Recognition of a helical surface on a DUF7674 protein by an antibody Fv

A phenylalanine, following a tryptophan and a proline in one helix, marked the site addressed on the DUF7674 domain-containing protein from Alteromonadales. The binder was an antibody Fv, numbered here sequentially along each chain.

Target: MSIYDEDETTFKMEAFSKATTQAFALGNVEQALCYLNYMAEKPINAKAKVIEHIDVYYVETLFWGASPHTIALGWPFVPESLQTLYINFHGKAP

Starting Fv: VH: EVQLVESGPSLVKPSQTLSLTCSVTGDSSTNTILNWIRKFPGNKLEFMGYIVGSSITFYKPSLKSRISITRDTSKNQYFLQLNSVTAEDTATYYCARERSTEGEILLAMQYWGQGTSVTVSS VL: DIQMTQTTSSLSASLGDGITISCRASQDIYDLLNWYQQKPDGTVKLLIYYADNLESGVPSRFSGSGSGTDYSLTISNLEQEDIATYFCQQVYSKLWTFGGGTKLEIK

Backbone model:
Amino acid sequence: MSIYDEDETTFKMEAFSKATTQAFALGNVEQALCYLNYMAEKPINAKAKVIEHIDVYYVETLFWGASPHTIALGWPFVPESLQTLYINFHGKAP
Amino acid sequence: EVQLVESGPSLVKPSQTLSLTCSVTGDSSTNTILNWIRKFPGNKLEFMGYIVGSSITFYKPSLKSRISITRDTSKNQYFLQLNSVTAEDTATYYCARERSTEGEILLAMQYWGQGTSVTVSS
Amino acid sequence: DIQMTQTTSSLSASLGDGITISCRASQDIYDLLNWYQQKPDGTVKLLIYYADNLESGVPSRFSGSGSGTDYSLTISNLEQEDIATYFCQQVYSKLWTFGGGTKLEIK
Repeated sequence: MSIYDEDETTFKMEAFSKATTQAFALGNVEQALCYLNYMAEKPINAKAKVIEHIDVYYVETLFWGASPHTIALGWPFVPESLQTLYINFHGKAP
Repeated sequence: EVQLVESGPSLVKPSQTLSLTCSVTGDSSTNTILNWIRKFPGNKLEFMGYIVGSSITFYKPSLKSRISITRDTSKNQYFLQLNSVTAEDTATYYCARERSTEGEILLAMQYWGQGTSVTVSS
Repeated sequence: DIQMTQTTSSLSASLGDGITISCRASQDIYDLLNWYQQKPDGTVKLLIYYADNLESGVPSRFSGSGSGTDYSLTISNLEQEDIATYFCQQVYSKLWTFGGGTKLEIK
């Protein structure tokens, strides 16, 4: 059940997405994959529509401001479901 | 100078487990991606899997049920286990690592071992 | 799975010639394409990373080009040491995949 306040959920996903991006930027691939695995497997007792909404907040800011090197390193490791959602949201790969 | 050396048996019987070691020298980096790749007779390369850091692995789906990649960080060694081998697993096995320079990682395997030839035969 | 196709499996050329080896991806890989050289003794060397970046220590007669789904490796002024099999590799998806290889022979 427990729905987060929409502003709180947005803030948390944006922060998590920035942390993922920064981990790749620092070459901390292991840490970045830990974050991505959590997003792929998050244990949320919620309907698929709610889960997708949460995932959109995450992909919205993923790789924002990142260098080409950071994007080239990180993008292959993004789970396929999140890659698809990213492309649907942004209109293209990063 | 980073160097990778594969070691293990050159002959394995069908149905047994193939066990190989990749020893890495010249670099103490722990945040790396170590790949296992094999080359079949007939000159075809196959990516088998990798390990990131100490424990995060990814395996080619067709091998997932038979493969295990692990790391001993104290010895800077990586291990490949391939269970239930058949003659189709006869290949030259390589470990390979991406370039890491001054905190930048490129997804291109600059460092390759020389390869170790493994025959699966009765 | 992203399939990488090198339609030419074998090439013959003369010393001093230029050749081009093609590699095609089953989808756009956004220049995340590497080229490797495997010598007859089995040793493997990175030549080009991310489509067109020459690896340090690789002679400038090697170059890479292409975008989208179509990529090429060009070797100019062929030398005896260039006898090898050349592989492309995509790193756009986490399941790295290789082309089938192109074997170069000097006639």

That phenylalanine, target F77, lay against heavy-chain I33, Y50 and L107 and light-chain W96. To one side, the heavy chain covered target G27, N28, V29, E30 and L33; to the other, the light chain reached target A72, W75 and A93. All structures and effects described here were computed, and none has been confirmed by experiment. Each variant was built on, and compared with, the best design so far, called the incumbent.

1. The first variant combined heavy-chain G53S and L107I with light-chain V91T. L107 had packed against target L73, P76 and F77, while G53 only grazed target E30 and V91 grazed target P76. The combination was strongly disfavored by the calculation, and the starting design remained the incumbent. No reliable binding arrangement emerged, so the loss could not be traced to any one replacement.

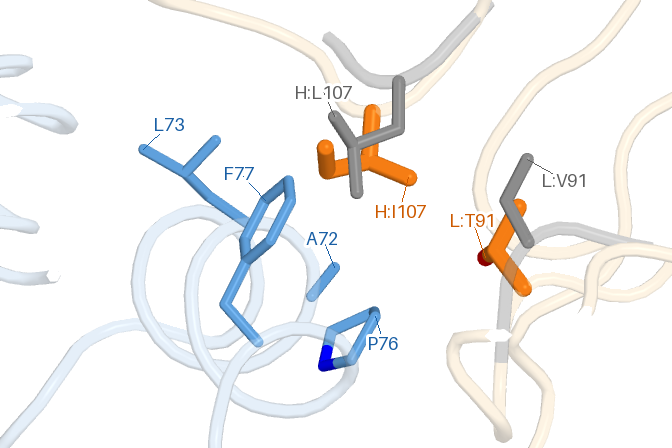
Heavy-chain L107I and light-chain V91T near target A72, L73, P76 and F77, with old side chains in gray, new ones in orange and target residues in blue. These views use one predicted model apiece and draw its polar contacts as dashes; only those that persist from model to model count as bonds in the text.

2. Heavy-chain G53S was then made alone, at the CDR-H2 glycine that brushed target E30. It was predicted to destabilize the complex severely. Again the Fv could not be placed with confidence, so this replacement was enough to account for the first result. Glycine has no side chain and permits backbone angles that other residues resist; the loop probably needed either that space or that freedom.

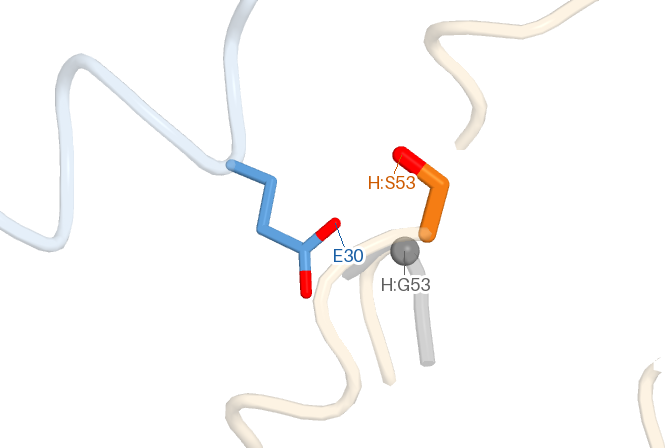
Heavy-chain G53S beside target E30, with the variant laid onto the earlier design's pose.

3. Heavy-chain V52I and R99P were joined with light-chain W96T. V52 had rested on target V29, E30 and L33, and W96 on target P76 and F77, whereas R99 had no lasting target contact. The set was computed to be highly unfavorable and was discarded. It gave no dependable pose. Removing the broad indole from the P76 and F77 patch was a plausible cause, though a crowded position 52 or a proline-constrained CDR-H3 could also have contributed.

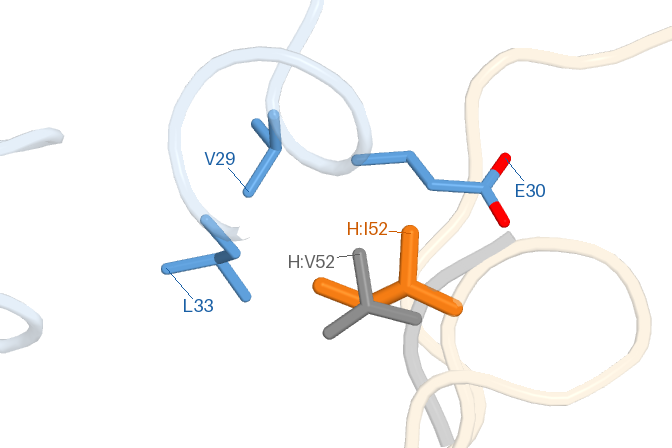
Heavy-chain V52I beside target V29, E30 and L33, with the variant laid onto the earlier design's pose.

4. The next variant carried heavy-chain N31S, G103Y and L107V. N31 had hydrogen-bonded to the backbone of target G27, V29 and E30 and packed against N28; G103 had skimmed target L26 and G27; L107 had covered target L73, P76 and F77. The calculation strongly disfavored the variant, and the incumbent stood. The pose was uncertain. Two contacting side chains had been shortened and a large ring added near the target, and these effects could not be separated.

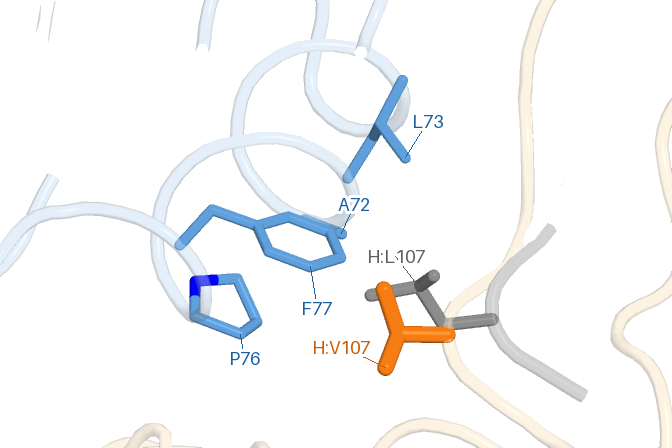
Heavy-chain L107V near target A72, L73, P76 and F77.

5. Heavy-chain N31D, G53L and I56L altered the backbone-binding asparagine, the glycine beside target E30, and an isoleucine lying on target E30 and L33. Together they were predicted to be strongly destabilizing, and none was kept. No credible complex was obtained. The result agreed with a need for glycine at 53, although aspartate at 31, unable to donate a side-chain hydrogen bond and close to acidic E30, may have added to the cost.

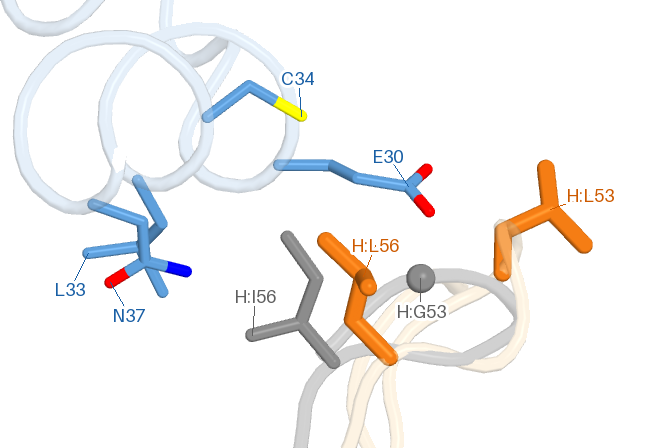
Heavy-chain I56L and G53L near target E30, L33, C34 and N37, with the variant laid onto the earlier design's pose.

6. Heavy-chain I56L was paired with light-chain Y30F and Y92F. I56 had contacted target E30 and L33, Y30 had touched target A93, and Y92 had both packed against and hydrogen-bonded to target W75. This variant was disfavored by the calculation and set aside. All three new residues kept the packing partners of the old, but the hydrogen bond to W75 disappeared. The missing hydroxyl at 92 was thus a reasonable suspect, though it was not tested alone.

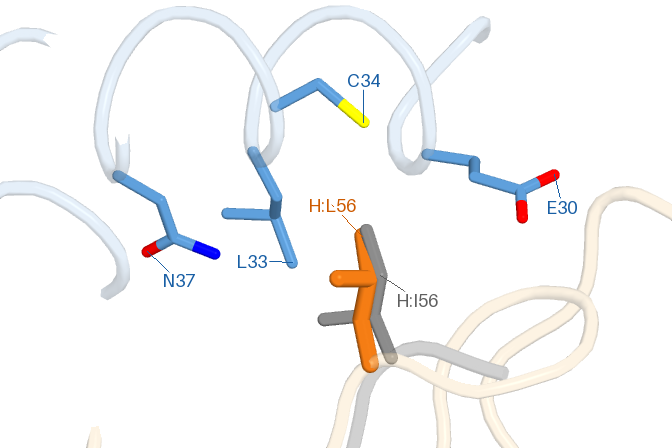
Heavy-chain I56L near target E30, L33, C34 and N37.

7. Light-chain Y92E exchanged the CDR-L3 tyrosine on target W75 for a carboxylate. The replacement was computed to be unfavorable, leaving the incumbent in place. The Fv shifted, and E92 hydrogen-bonded to target H53 and Y57, outside the original site. These new polar partners apparently did not make up for the loss of an aromatic ring against the tryptophan.

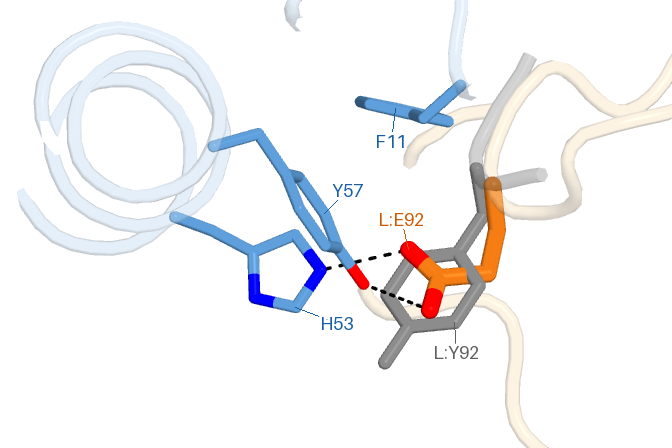
Light-chain Y92E near target F11, H53 and Y57, with the old binder laid onto the new pose.

8. Heavy-chain I33V and I56L were combined with light-chain S93D. I33 had packed against target F77 and I56 against target E30 and L33; S93 had only a glancing contact with target P76. A large destabilization was predicted, and the variant was dropped. Its position on the target was unresolved. Since I56L had been compatible with a defined pose in variant 6, suspicion fell more on the shortened contact with F77 or the charge introduced beside P76.

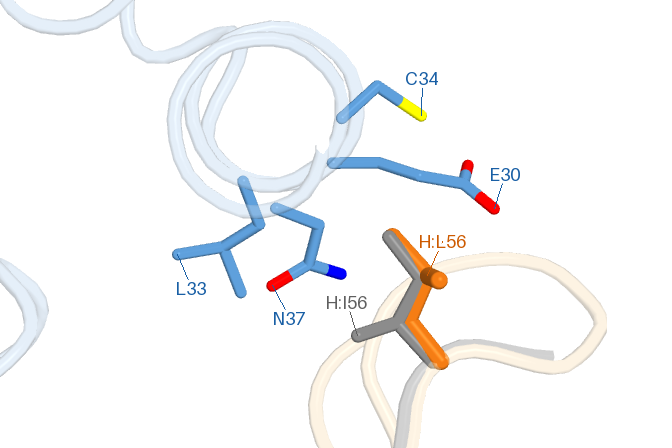
Heavy-chain I56L near target E30, L33, C34 and N37, with the variant laid onto the earlier design's pose.

9. Heavy-chain L107H placed an imidazole where leucine had met target L73, P76 and F77. The calculation disfavored it, and leucine was retained. H107 kept those partners and added hydrogen bonds to the backbone of target A72 and L73, while heavy-chain L106 gained packing on the same pair. However, heavy-chain N31 lost its bonds to target V29 and E30, and heavy-chain I105 left target G27. The local gains seem to have been outweighed by these losses and by the cost of burying a polar ring.

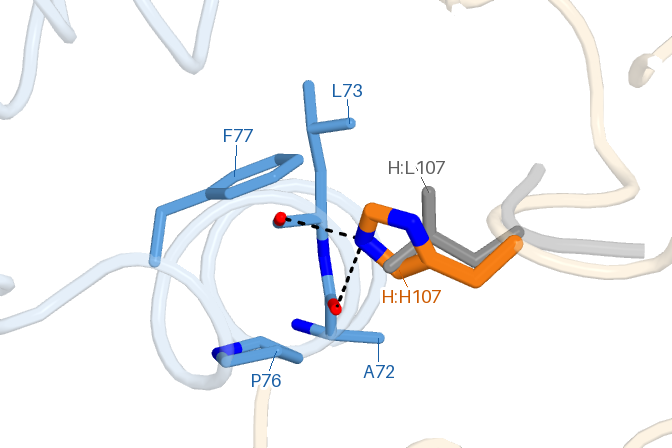
Heavy-chain L107H near target A72, L73, P76 and F77.

10. Heavy-chain S54N replaced a serine that had hydrogen-bonded to target E30 through both backbone and side chain. It was computed to be essentially neutral and was not adopted. N54 kept only the backbone bond, and heavy-chain N31 lost its bond to the E30 backbone. Those lost interactions probably contributed little, as is common where water competes for polar groups.

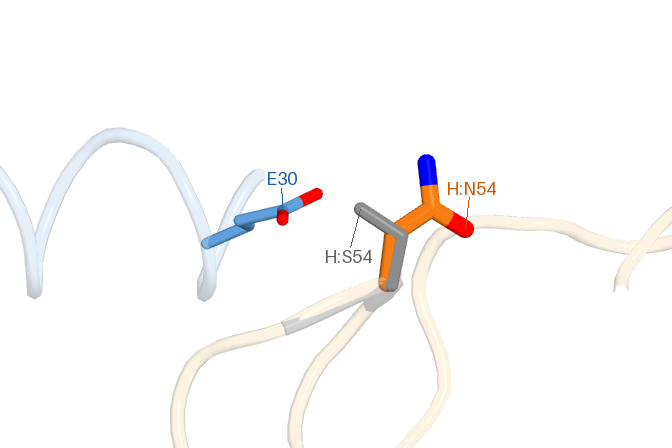
Heavy-chain S54N beside target E30.

11. Heavy-chain Y50F removed the hydroxyl from a ring packed against target F77. The calculation neither favored nor disfavored it appreciably, so the incumbent kept its tyrosine. F50 made the same contact, suggesting that the ring did the work at this position.

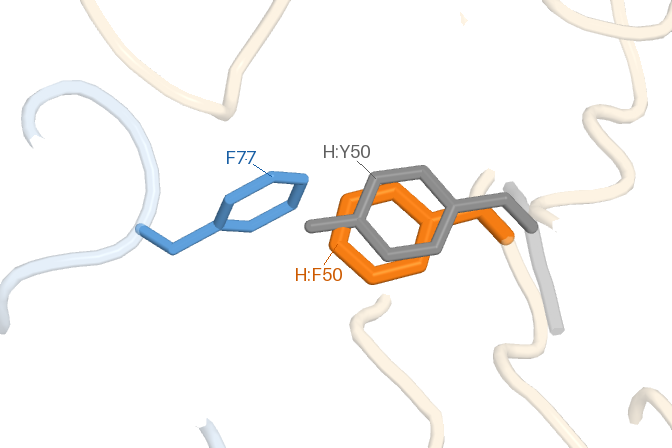
Heavy-chain Y50F beside target F77.

12. Heavy-chain S54A, I56L and L107A were introduced together. S54 had bonded to target E30, I56 had lain on target E30 and L33, and L107 on target L73, P76 and F77. The outcome was computed to be very unfavorable, and the starting design still stood. No trustworthy pose was found. Given the indifference to S54N and the pose retained in variant 6, truncating L107 was the likeliest cause, since alanine could cover little of that hydrophobic patch.

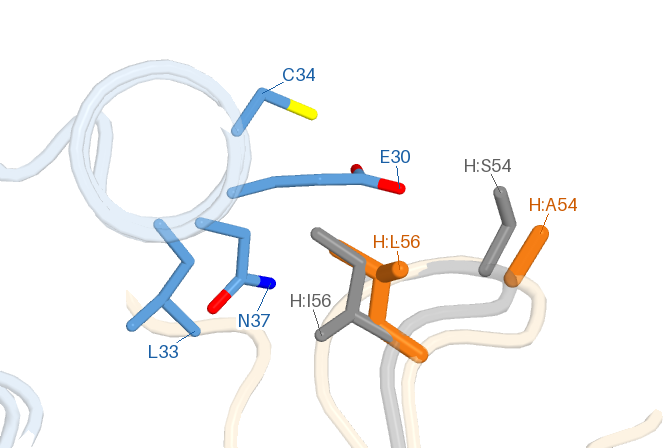
Heavy-chain I56L and S54A near target E30, L33, C34 and N37.

13. Heavy-chain G103P and L106N were combined with light-chain V91T. Each old residue had made only marginal contact: G103 with target L26 and G27, L106 with target H69, and V91 with target P76. The variant was strongly favored by the calculation and became the incumbent, with all three replacements carried forward. P103 packed against target L26, whereas N106 and T91 remained peripheral. Heavy-chain E104 gained packing and a backbone-to-backbone hydrogen bond with target A25, and heavy-chain I33 reached target V29. Meanwhile heavy-chain N31 lost its bonds to target V29 and E30, and heavy-chain S54 its backbone bond to E30. Proline may have stiffened CDR-H3 in a useful shape while supplying nonpolar surface, but no variant isolated its share.

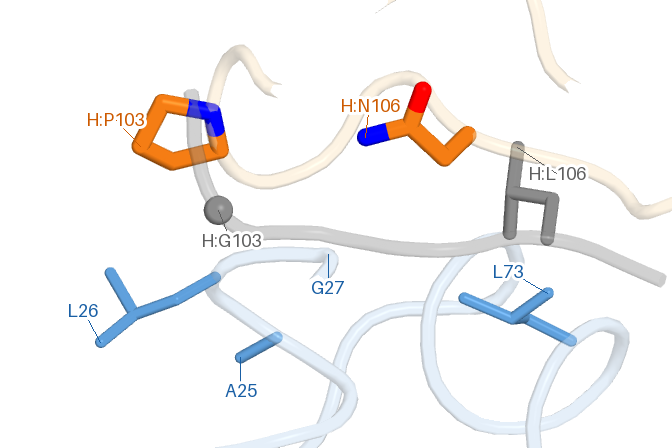
Heavy-chain G103P and L106N near target A25, L26, G27 and L73, with the old binder laid onto the new pose.

14. Heavy-chain V52L was made with light-chain N53L and Y92R. In the new incumbent, V52 lay on target V29, E30 and L33, and N53 on target P68; Y92 packed against target W75, Q83 and I87 and bonded to Q83 through its backbone. The replacements were predicted to destabilize the complex greatly and were not retained. The model settled on no clear pose. Loss of the ring at 92 fitted the result of variant 7, although enlarging V52 had also featured in variant 3.

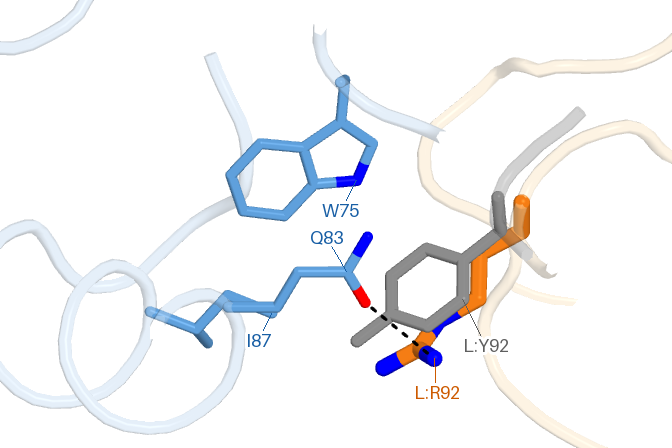
Light-chain Y92R near target W75, Q83 and I87.

15. Heavy-chain I33F enlarged the CDR-H1 residue that contacted both target V29 and F77. This single replacement was heavily disfavored by the calculation, and isoleucine stayed. The Fv no longer had a well-defined placement. A rigid phenyl ring was probably too bulky for the space between those target residues.

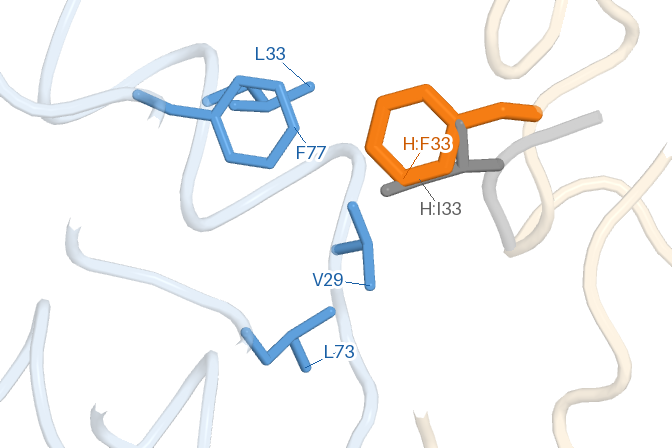
Heavy-chain I33F near target V29, L33, L73 and F77.

16. Light-chain L32H replaced a CDR-L1 leucine that, in the incumbent, packed against target W75. It was predicted to stabilize the complex and was carried forward. H32 kept the W75 contact, added target I71 and hydrogen-bonded to the backbone of target P94. Heavy-chain I105 gained target H69 and light-chain Y50 gained target A72, while heavy-chain E104 lost its contacts with target A25 and S67. The imidazole probably suited this spot because it could both lie against nonpolar side chains and satisfy a nearby backbone group.

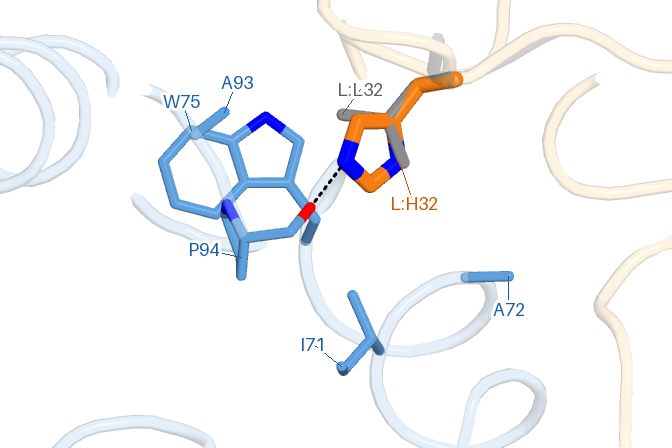
Light-chain L32H near target I71, A72, W75, A93 and P94.

The best design was variant 16, bearing heavy-chain G103P and L106N and light-chain L32H and V91T. It was computed to be far more favorable than the start, with a confidently predicted interface.

Final Fv: VH: EVQLVESGPSLVKPSQTLSLTCSVTGDSSTNTILNWIRKFPGNKLEFMGYIVGSSITFYKPSLKSRISITRDTSKNQYFLQLNSVTAEDTATYYCARERSTEPEINLAMQYWGQGTSVTVSS VL: DIQMTQTTSSLSASLGDGITISCRASQDIYDHLNWYQQKPDGTVKLLIYYADNLESGVPSRFSGSGSGTDYSLTISNLEQEDIATYFCQQTYSKLWTFGGGTKLEIK

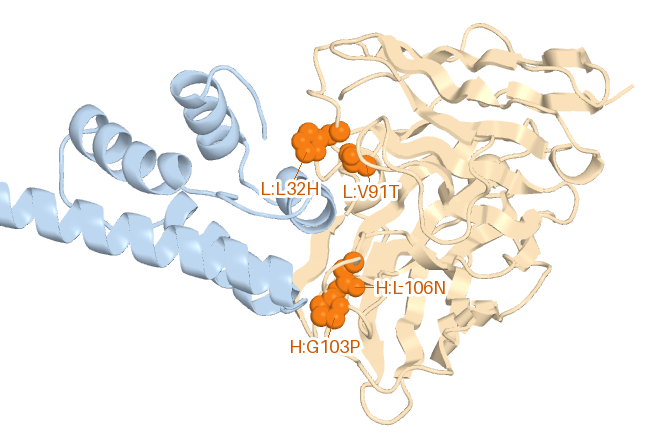
The whole final complex, with the target in pale blue, the binder in pale orange and side chains that differ from the start as orange spheres.

The predictions favored a closely fitted nonpolar cover for target P76 and F77, supplied by heavy-chain I33, a tyrosine or phenylalanine at heavy-chain 50, and light-chain W96. Beside it, the aliphatic heavy-chain V52 and I56 covered target V29, E30 and L33, with glycine preferred at 53. Heavy-chain N31 ended with a hydrogen bond to target N28. In CDR-H3 the favored combination put proline against target L26, and I105 and L107 ended against target H69.

Around target W75, the calculation favored rings with polar groups: tyrosine at light-chain 92, also reaching target I87, and histidine at light-chain 32, bonding to the P94 backbone. Light-chain Y49 and Y50 extended this aromatic surface over target P68 to A72, and light-chain Y30 covered target I87, K92 and A93.

The predictions argued against a side chain at heavy-chain 53, phenylalanine at heavy-chain 33, histidine at heavy-chain 107 and charge at light-chain 92. With less certainty, since these were changed only in combination, they also discouraged enlarging heavy-chain V52 or shrinking heavy-chain L107 or light-chain W96. New hydrogen bonds were no guarantee of a predicted gain, and the largest one came from remodelling positions that had scarcely reached the target.